The chemical problem at this site is how to cover exposed aromatic rings while also accommodating the charged and polar groups around them. The surface belongs to a DUF4237 domain-containing protein from Clostridium sartagoforme, and the binder is a helical miniprotein of 94 residues. All structures and binding effects here come from computation, with nothing measured.

Target sequence: MLKPGSKIDRYGGNNGTFFAEEGITIPQRAMAADSDFSTYNIYEIKREIPMRQEEIAPWFDEVGGGIQYQINPEFVKIIRSKLMPGESLIDGLIRLGYLKRL

Starting binder: GDEELDEMNEELDASPEDNLEEELEHLYKRFLRLFGGLSAEAKAKLEKLYEEAKKSLKKVKGDPKAQKPVLRQFIKHVEDLRERVRAKLAKAAQ

Modelled complex:
């Protein structure tokens, strides 16, 4: 569970369920070289979100070692059931008061 | 976020820790089906991710607590790959 006030970030689109500790380096994220690094957002937790926290394993010849958060899949299903037609997962989380995009 | 990916993550959470190499192969075969209509390049990238995941599991053989995060990272990297491929196809259709 991430508490209100915590900051997390993400390189990627608004339908992803994985985030990282805000501000870790790209090598610590172990992302593929052909990732879209121009799509970057920081989020503040406004209501507790059930998340799994894990250290990022080395991959793509990158060291890893950053902290990754994944929204609990059962919670993702609950949120998907509440989305408006065409609404992305992250926009729904913002509308429902779980996240604020900074 | 695809519902199939949500199911894969749930199944991983429930998987016995003594079968994680078999679970990786199972996940790979499911992803191959999801990639069935995609380019040879996309399938080759998926295969490379699978081979790298196998190497990572070997490095932590005998440590299930370290092995499960490897499988979660595999799922994440495939999800990221699928997102990039779908975005490229959508752009090409414009």
């Amino acid at each position: 569970m991430l508490k209100p006030g915590s900051k997390i970030d993400r390189y990627g689109g608004n339908n992803g369920t994985f985030f990282a500790e805000e501000g870790i380096t790209i090598p610590q994220r172990a992302m593929a070289a052909d990732s879209d690094f121009s799509t970057y957002n920081i989020y503040e937790i406004k209501r507790e979100i059930p998340m799994r926290q894990e250290e990022i394993a080395p991959w793509f010849d990158e060291v890893g070692g950053g902290i990754q958060y994944q929204i609990n899949p059962e919670f993702v299903k609950i949120i998907r059931s509440k989305l408006m037609p065409g609404e992305s997962l992250i926009d729904g989380l913002i509308r429902l008061g779980y996240l604020k995009r900074l | 976020g695809d519902e199939e990916l949500d199911e894969m993550n749930e199944e991983l959470d429930a998987s016995p820790e003594d079968n994680l190499e078999e679970e990786l192969e199972h996940l790979y075969k499911r992803f191959l089906r999801l990639f069935g209509g995609l380019s040879a390049e996309a399938k080759a990238k998926l295969e490379k991710l699978y081979e790298e995941a196998k190497k990572s599991l070997k490095k932590v053989k005998g440590d299930p607590k370290a092995q499960k995060p490897v499988l979660r990272q595999f799922i994440k990297h495939v999800e990221d790959l699928r997102e990039r491929v779908r975005a490229k196809l959508a752009k090409a259709a414009q």

At the outset, binder helix 1 lies against the target helix bearing Pro73, Lys77 and Arg80. Binder helices 3 and 4 meet the target's Trp59 and Phe60 loop, and helix 4 continues across strands carrying Phe18, Arg52 and Glu54. Each candidate is made from the best design so far, the incumbent, and compared with it. Substitutions are always in the binder.

The first candidate is E52V+V70D+Q73E. Binder Glu52 hydrogen-bonds to the target's Trp59, Val70 grazes that ring, and Gln73 packs against target Ile56 and Trp59 while hydrogen-bonding to Gln68. With these substitutions, the predicted hold loosens drastically, and the starting design stays. No reliable pose emerges, so new contacts cannot be read. Two new carboxylates beside a tryptophan could be costly to shield from water, but the effects cannot be separated.

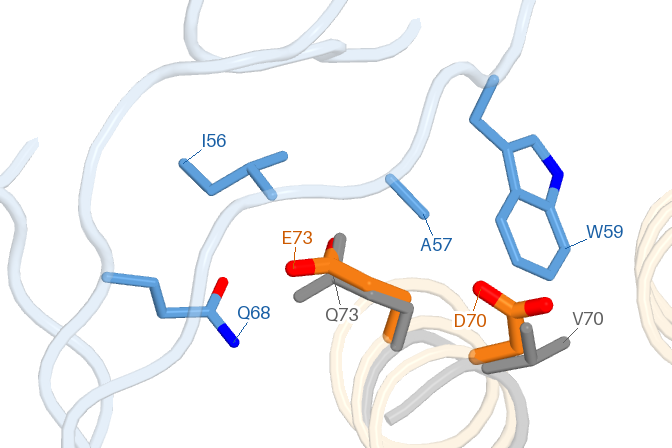
Q73E and V70D, laid onto the earlier design's pose near target Ile56, Trp59 and Gln68, with old side chains gray, new ones orange and target residues blue. Throughout, dashed lines are the polar contacts of just the one model drawn; the description keeps to bonds found in a majority of the models.

Next is K76N, where a helix 4 lysine rests on the target's Phe18. Predicted binding is enhanced, making this the incumbent. Asparagine keeps the ring contact, and a short, neutral side chain may be easier to bury here than a long cation. Contacts also shift elsewhere: binder Asp2 pairs with target Arg80 and Ser56 bonds to the target's Pro58 backbone, while the bond from binder Glu52 to Trp59 disappears.

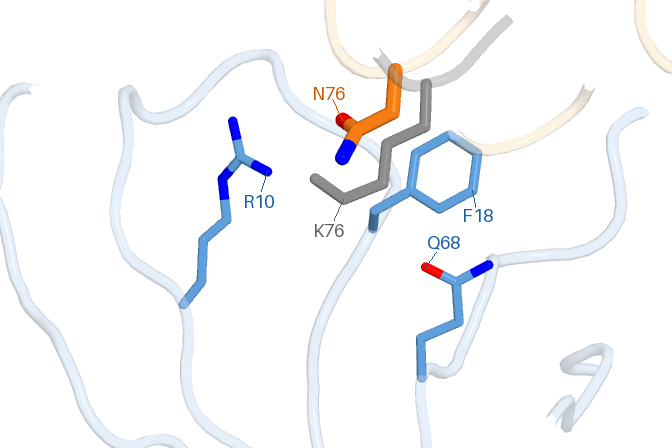
K76N beside target Arg10, Phe18 and Gln68.

D2E+S56M+H77E alters both of those new partners, Asp2 and Ser56, plus the histidine lying against target Trp59 and Phe60. It produces much weaker predicted binding and is dropped. The complex has no dependable pose. A charge against two aromatic rings is a plausible cause, though bulky methionine at position 56 could also interfere.

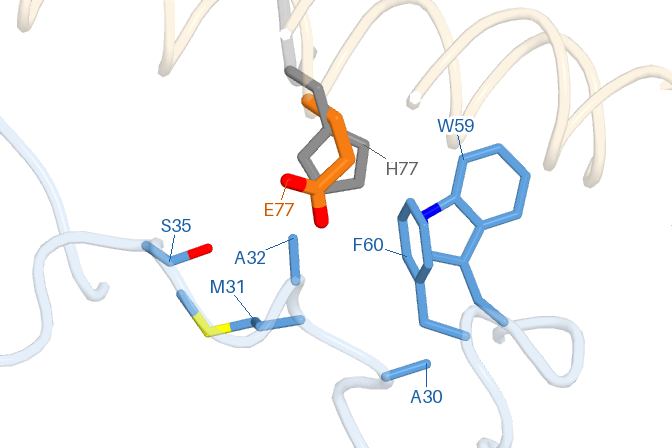
H77E with target Ala30, Trp59, Phe60 and nearby residues.

H77F changes only that histidine, on helix 4 facing the target's Trp59 and Phe60. Modelled binding improves, and the substitution is kept. Phenylalanine touches the same two rings, so the gain probably comes from a less polar surface against them.

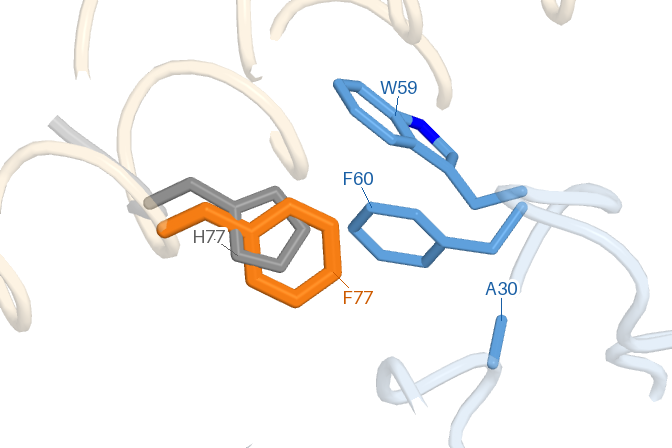
H77F next to target Ala30, Trp59 and Phe60.

D2F replaces the aspartate near the start of helix 1 that forms a salt bridge with target Arg80. Predicted binding is on par with the incumbent's, which remains in place. The ring packs against the target's Arg80 and Asn15, and binder Glu83 gains a hydrogen bond to Asn15, perhaps offsetting the lost ion pair.

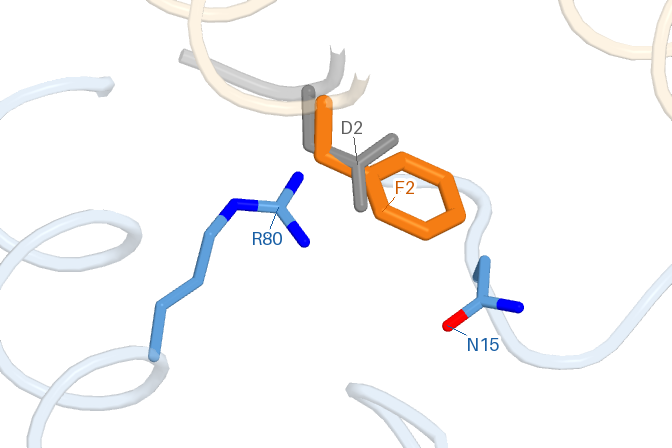
D2F near target Asn15 and Arg80.

In N9M+E10M+N76I, the outgoing Asn9 hydrogen-bonds to target Gln70, Glu10 pairs with target Lys77 while sitting near Glu74, and Asn76 contacts target Phe18. The computed hold loosens sharply, and none is kept. Met9 packs on the target's Gln70 and Pro73, Met10 on Pro73 and Glu74, and Ile76 on Phe18. Two polar interactions vanish, and binder Ser56 and Val70 lose contact with Trp59. The added bulk may disturb how the helices sit, but no single culprit is established.

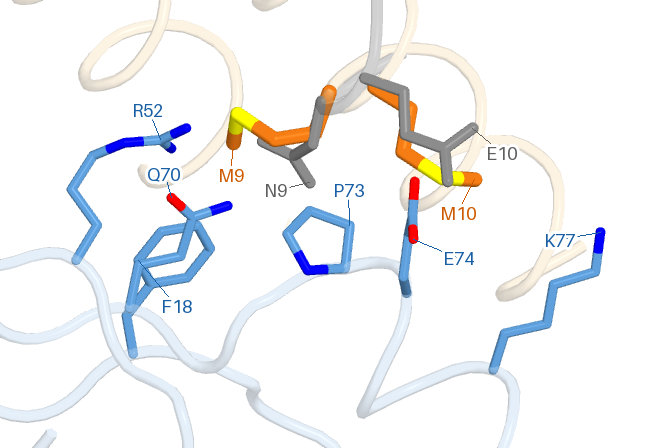
E10M and N9M among target Gln70, Pro73, Glu74 and Lys77.

V70Y changes a helix 4 valine that packs on target Trp59 and hydrogen-bonds to it through the backbone. Predicted binding is greatly diminished, so valine stays. Tyrosine reaches the target's Ala57 and bonds to the Pro58 backbone, but binder Ser56 loses its own bond there, and both Ser56 and Phe74 lose contact with Trp59. The large ring apparently displaces neighbors that already fit the loop.

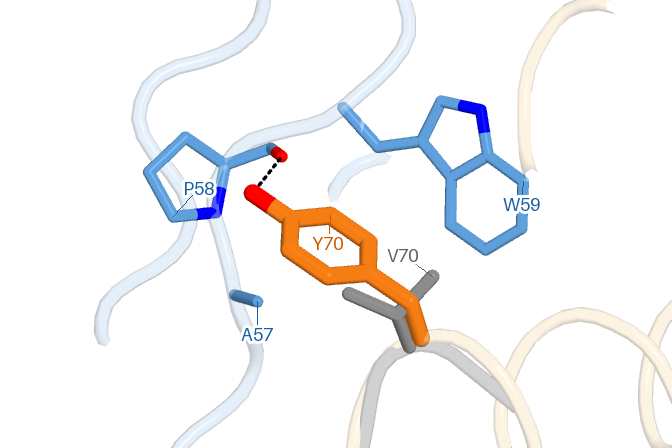
V70Y at target Ala57, Pro58 and Trp59.

D2F+E10I+A53G removes the binder's Asp2 bridge to target Arg80, its Glu10 between target Lys77 and Glu74, and its Ala53 methyl against target Trp59. The result is tighter predicted binding, and all three carry forward. Phe2 again meets the target's Asn15 and Arg80, Ile10 packs on Pro73 and Glu74, and Gly53 hardly reaches Trp59. Binder Glu7 takes over the Lys77 bridge, so repulsion from Glu74 may be relieved without sacrificing an ion pair. D2F alone was neutral, which points toward the other two or the combination.

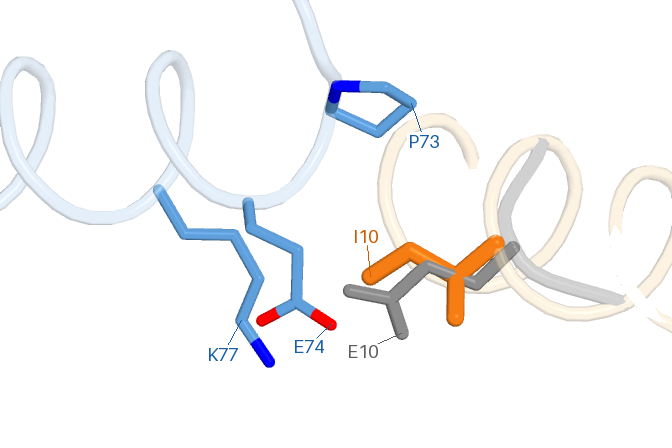
E10I facing target Pro73, Glu74 and Lys77.

A90K sits late in helix 4, where alanine has no lasting target contact. Computed binding holds, and the incumbent is unchanged. Lysine likewise finds no steady partner, which probably explains the indifference.

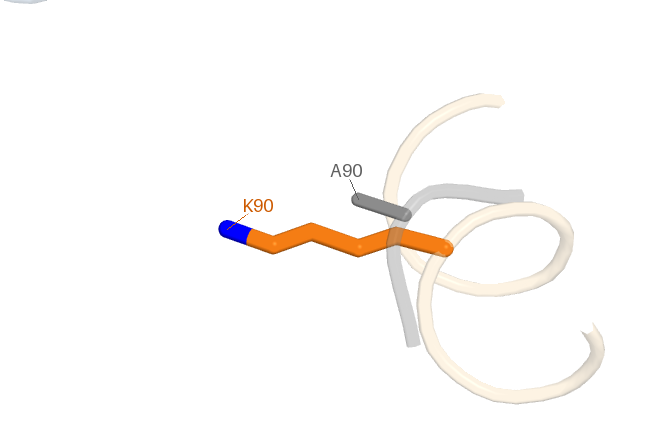
A90K, with no target residue close enough to draw.

N9A+R30K+P69T involves the asparagine bonded to target Gln70, a helix 2 arginine away from the interface, and a helix 4 proline against target Glu54. Binding is predicted to be better than the incumbent's, and this candidate takes over. Ala9 gives up the hydrogen bond but still touches target Pro73, while Lys30 makes no steady contact. Thr69 adds a hydrogen bond to Glu54, which proline cannot donate. That is an attractive explanation, although it is never tested alone.

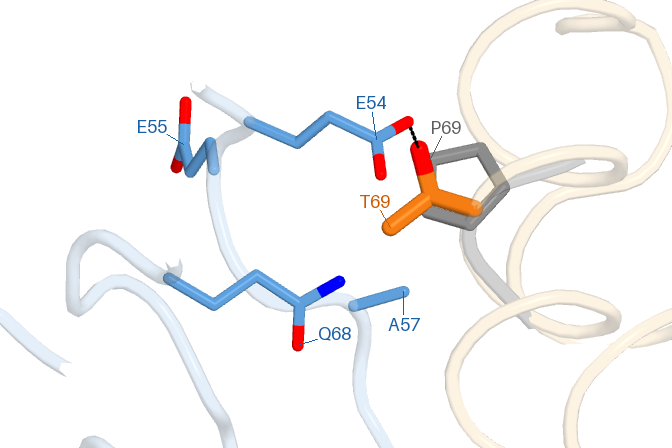
P69T near target Glu54, Glu55, Ala57 and Gln68.

E3N+A14K+E83D changes Glu3, which only brushes target Arg80, the noncontacting Ala14, and Glu83, which touches target Gly13 and hydrogen-bonds to Asn15. The modelled grip stays about the same, and the set is not adopted. Asn3 and Lys14 remain peripheral. Asp83 loses the Gly13 contact but keeps the bonds to Asn15, suggesting either acid can serve.

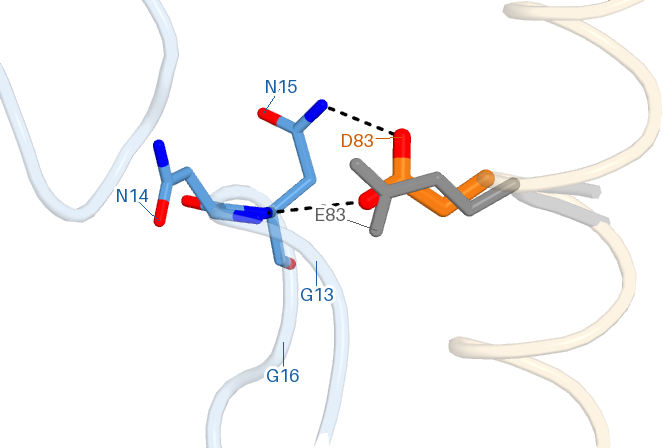
E83D beside the target loop from Gly13 to Gly16.

A14K+L49I+A66M combines the same change at Ala14 with changes at Leu49, against target Phe60, and Ala66, just within reach of target Ala57. Predicted binding is preserved, leaving the incumbent in place. Ile49 touches the target's Trp59 as well as Phe60, and Met66 reaches Glu55 and Ala57. Binder Glu52 also comes near target Asp61, so repulsion might cancel any packing gain.

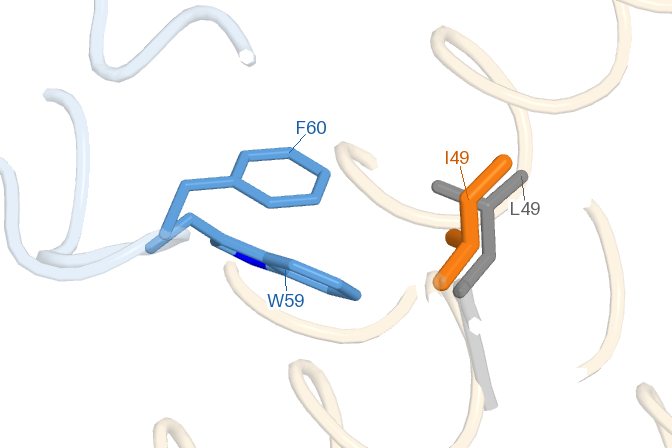
L49I against target Trp59 and Phe60.

V85A trims a helix 4 residue with no persistent target contact. It leaves computed binding essentially unaltered and is not kept. Alanine also stays clear of the target, and the small contact shifts elsewhere appear to matter little.

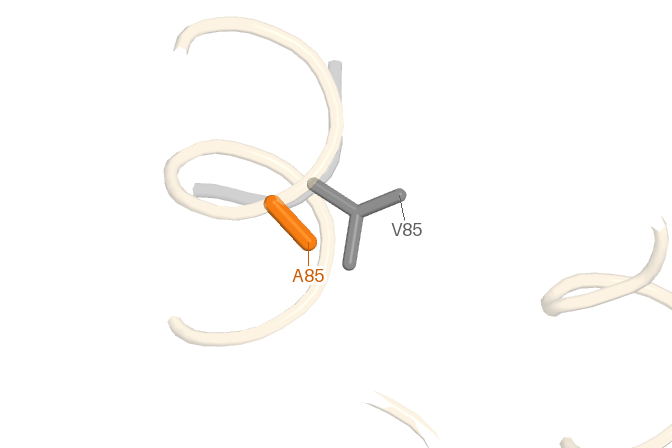
V85A, with no target residue near enough to show.

E3N now appears alone, replacing the glutamate that skims target Arg80. Modelled binding holds steady, and Glu3 stays. Asparagine is just as marginal a contact, so this charge seems to contribute little.

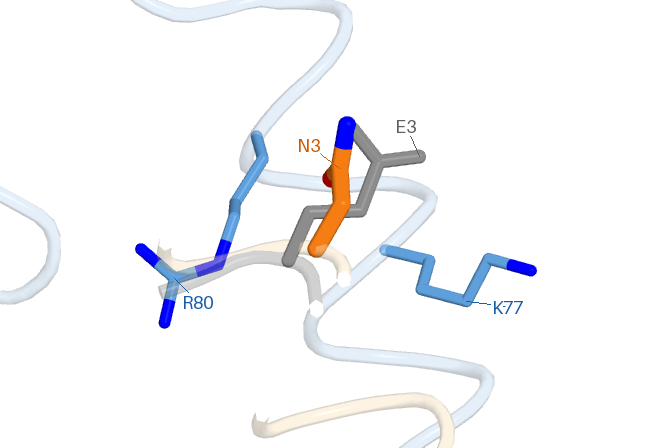
E3N near target Lys77 and Arg80.

D13E+R72L+N76E changes three residues over the target's strands. Binder Asp13 pairs with target Arg52, Arg72 bridges to target Glu54 while packing on Phe18 and Arg52, and Asn76 lies on Phe18. Predicted binding is worse than the incumbent's, and the candidate is discarded. Glu13 retains its bridge, but Leu72 touches only Arg52, and Glu76 brings a charge against Phe18. Either the lost Glu54 bridge or that new charge could account for the decline.

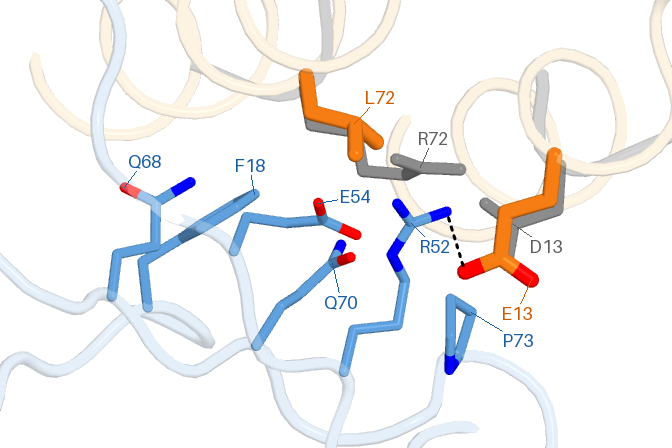
R72L and D13E around target Phe18, Arg52 and Glu54.

A66M by itself extends the helix 4 alanine that grazes target Ala57. The predicted hold is about unchanged, so alanine remains. Methionine does pack on Ala57, but this extra contact seems to buy little.

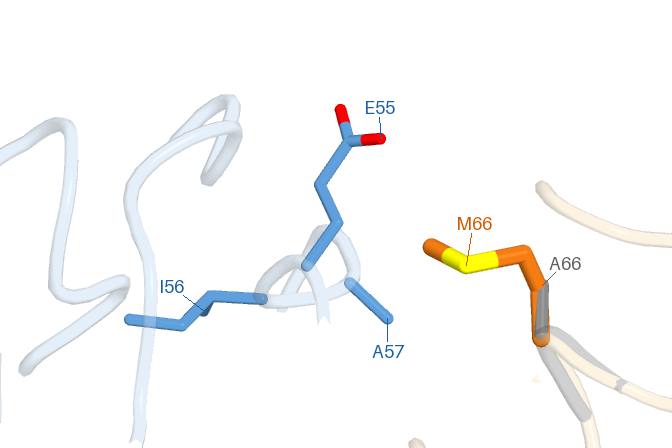
A66M alongside target Glu55, Ile56 and Ala57.

E7D+S56A+F77H alters the binder's Glu7 bridge to target Lys77, its Ser56 bond to the target's Pro58 backbone, and its Phe77 packing on target Trp59 and Phe60. Computed binding is preserved, and the incumbent stands. Asp7 keeps the bridge, Ala56 retains Trp59 contact without the hydrogen bond, and His77 still meets both rings. Given the earlier gain from H77F, phenylalanine's advantage may depend on context or be masked by the accompanying substitutions; the contacts do not settle it.

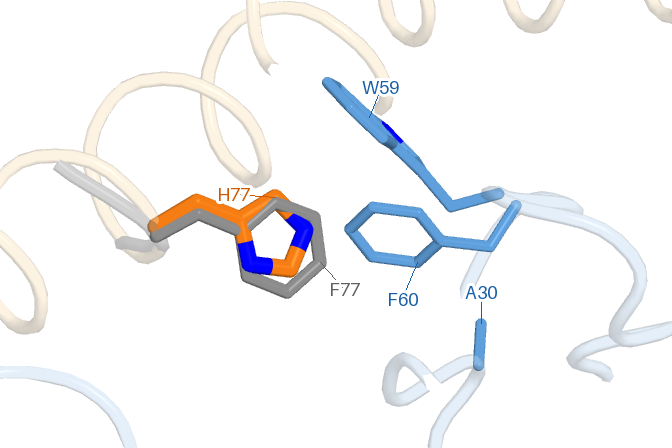
F77H with target Ala30, Trp59 and Phe60.

The best design overall is therefore the one reached with N9A+R30K+P69T. It carries D2F+N9A+E10I+R30K+A53G+P69T+K76N+H77F, has a confidently modelled interface, and is predicted to bind far better than the start.

Final binder: GFEELDEMAIELDASPEDNLEEELEHLYKKFLRLFGGLSAEAKAKLEKLYEEGKKSLKKVKGDPKAQKTVLRQFINFVEDLRERVRAKLAKAAQ

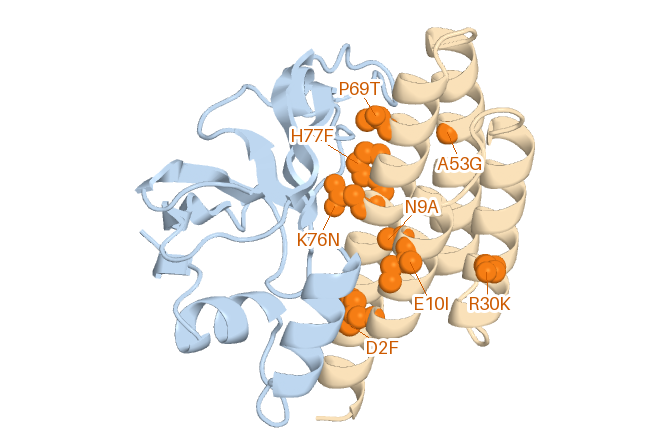
The final complex, with the target pale blue, the binder pale orange and side chains that differ from the start as orange spheres.

The predictions favor a close, largely uncharged fit around the target's Trp59 and Phe60. On the binder, that means a ring at 77 (phenylalanine, with histidine tolerated in one background), compact Val70 and a small residue at 56, supported by Leu49, Gln73 and Phe74. Against target Phe18, they favor asparagine over lysine at binder position 76. Over target Pro73, the favored design uses Ala9 and Ile10, though neither is tested alone.

The polar contacts in that design pair binder Thr69 and Arg72 with target Glu54, Asp13 with Arg52, Asp6 with Arg80, an acid at 7 with Lys77, Asp80 with Arg10, and an acid at 83 with Asn15. The clearest thing to avoid is a bulky ring at binder position 70. New acids facing the target's aromatics, paired methionines at 9 and 10, and loss of Arg72 are also suspect, on evidence from combined substitutions only. Little predicted benefit comes from the changes tried at binder positions 3, 14, 66, 85 and 90.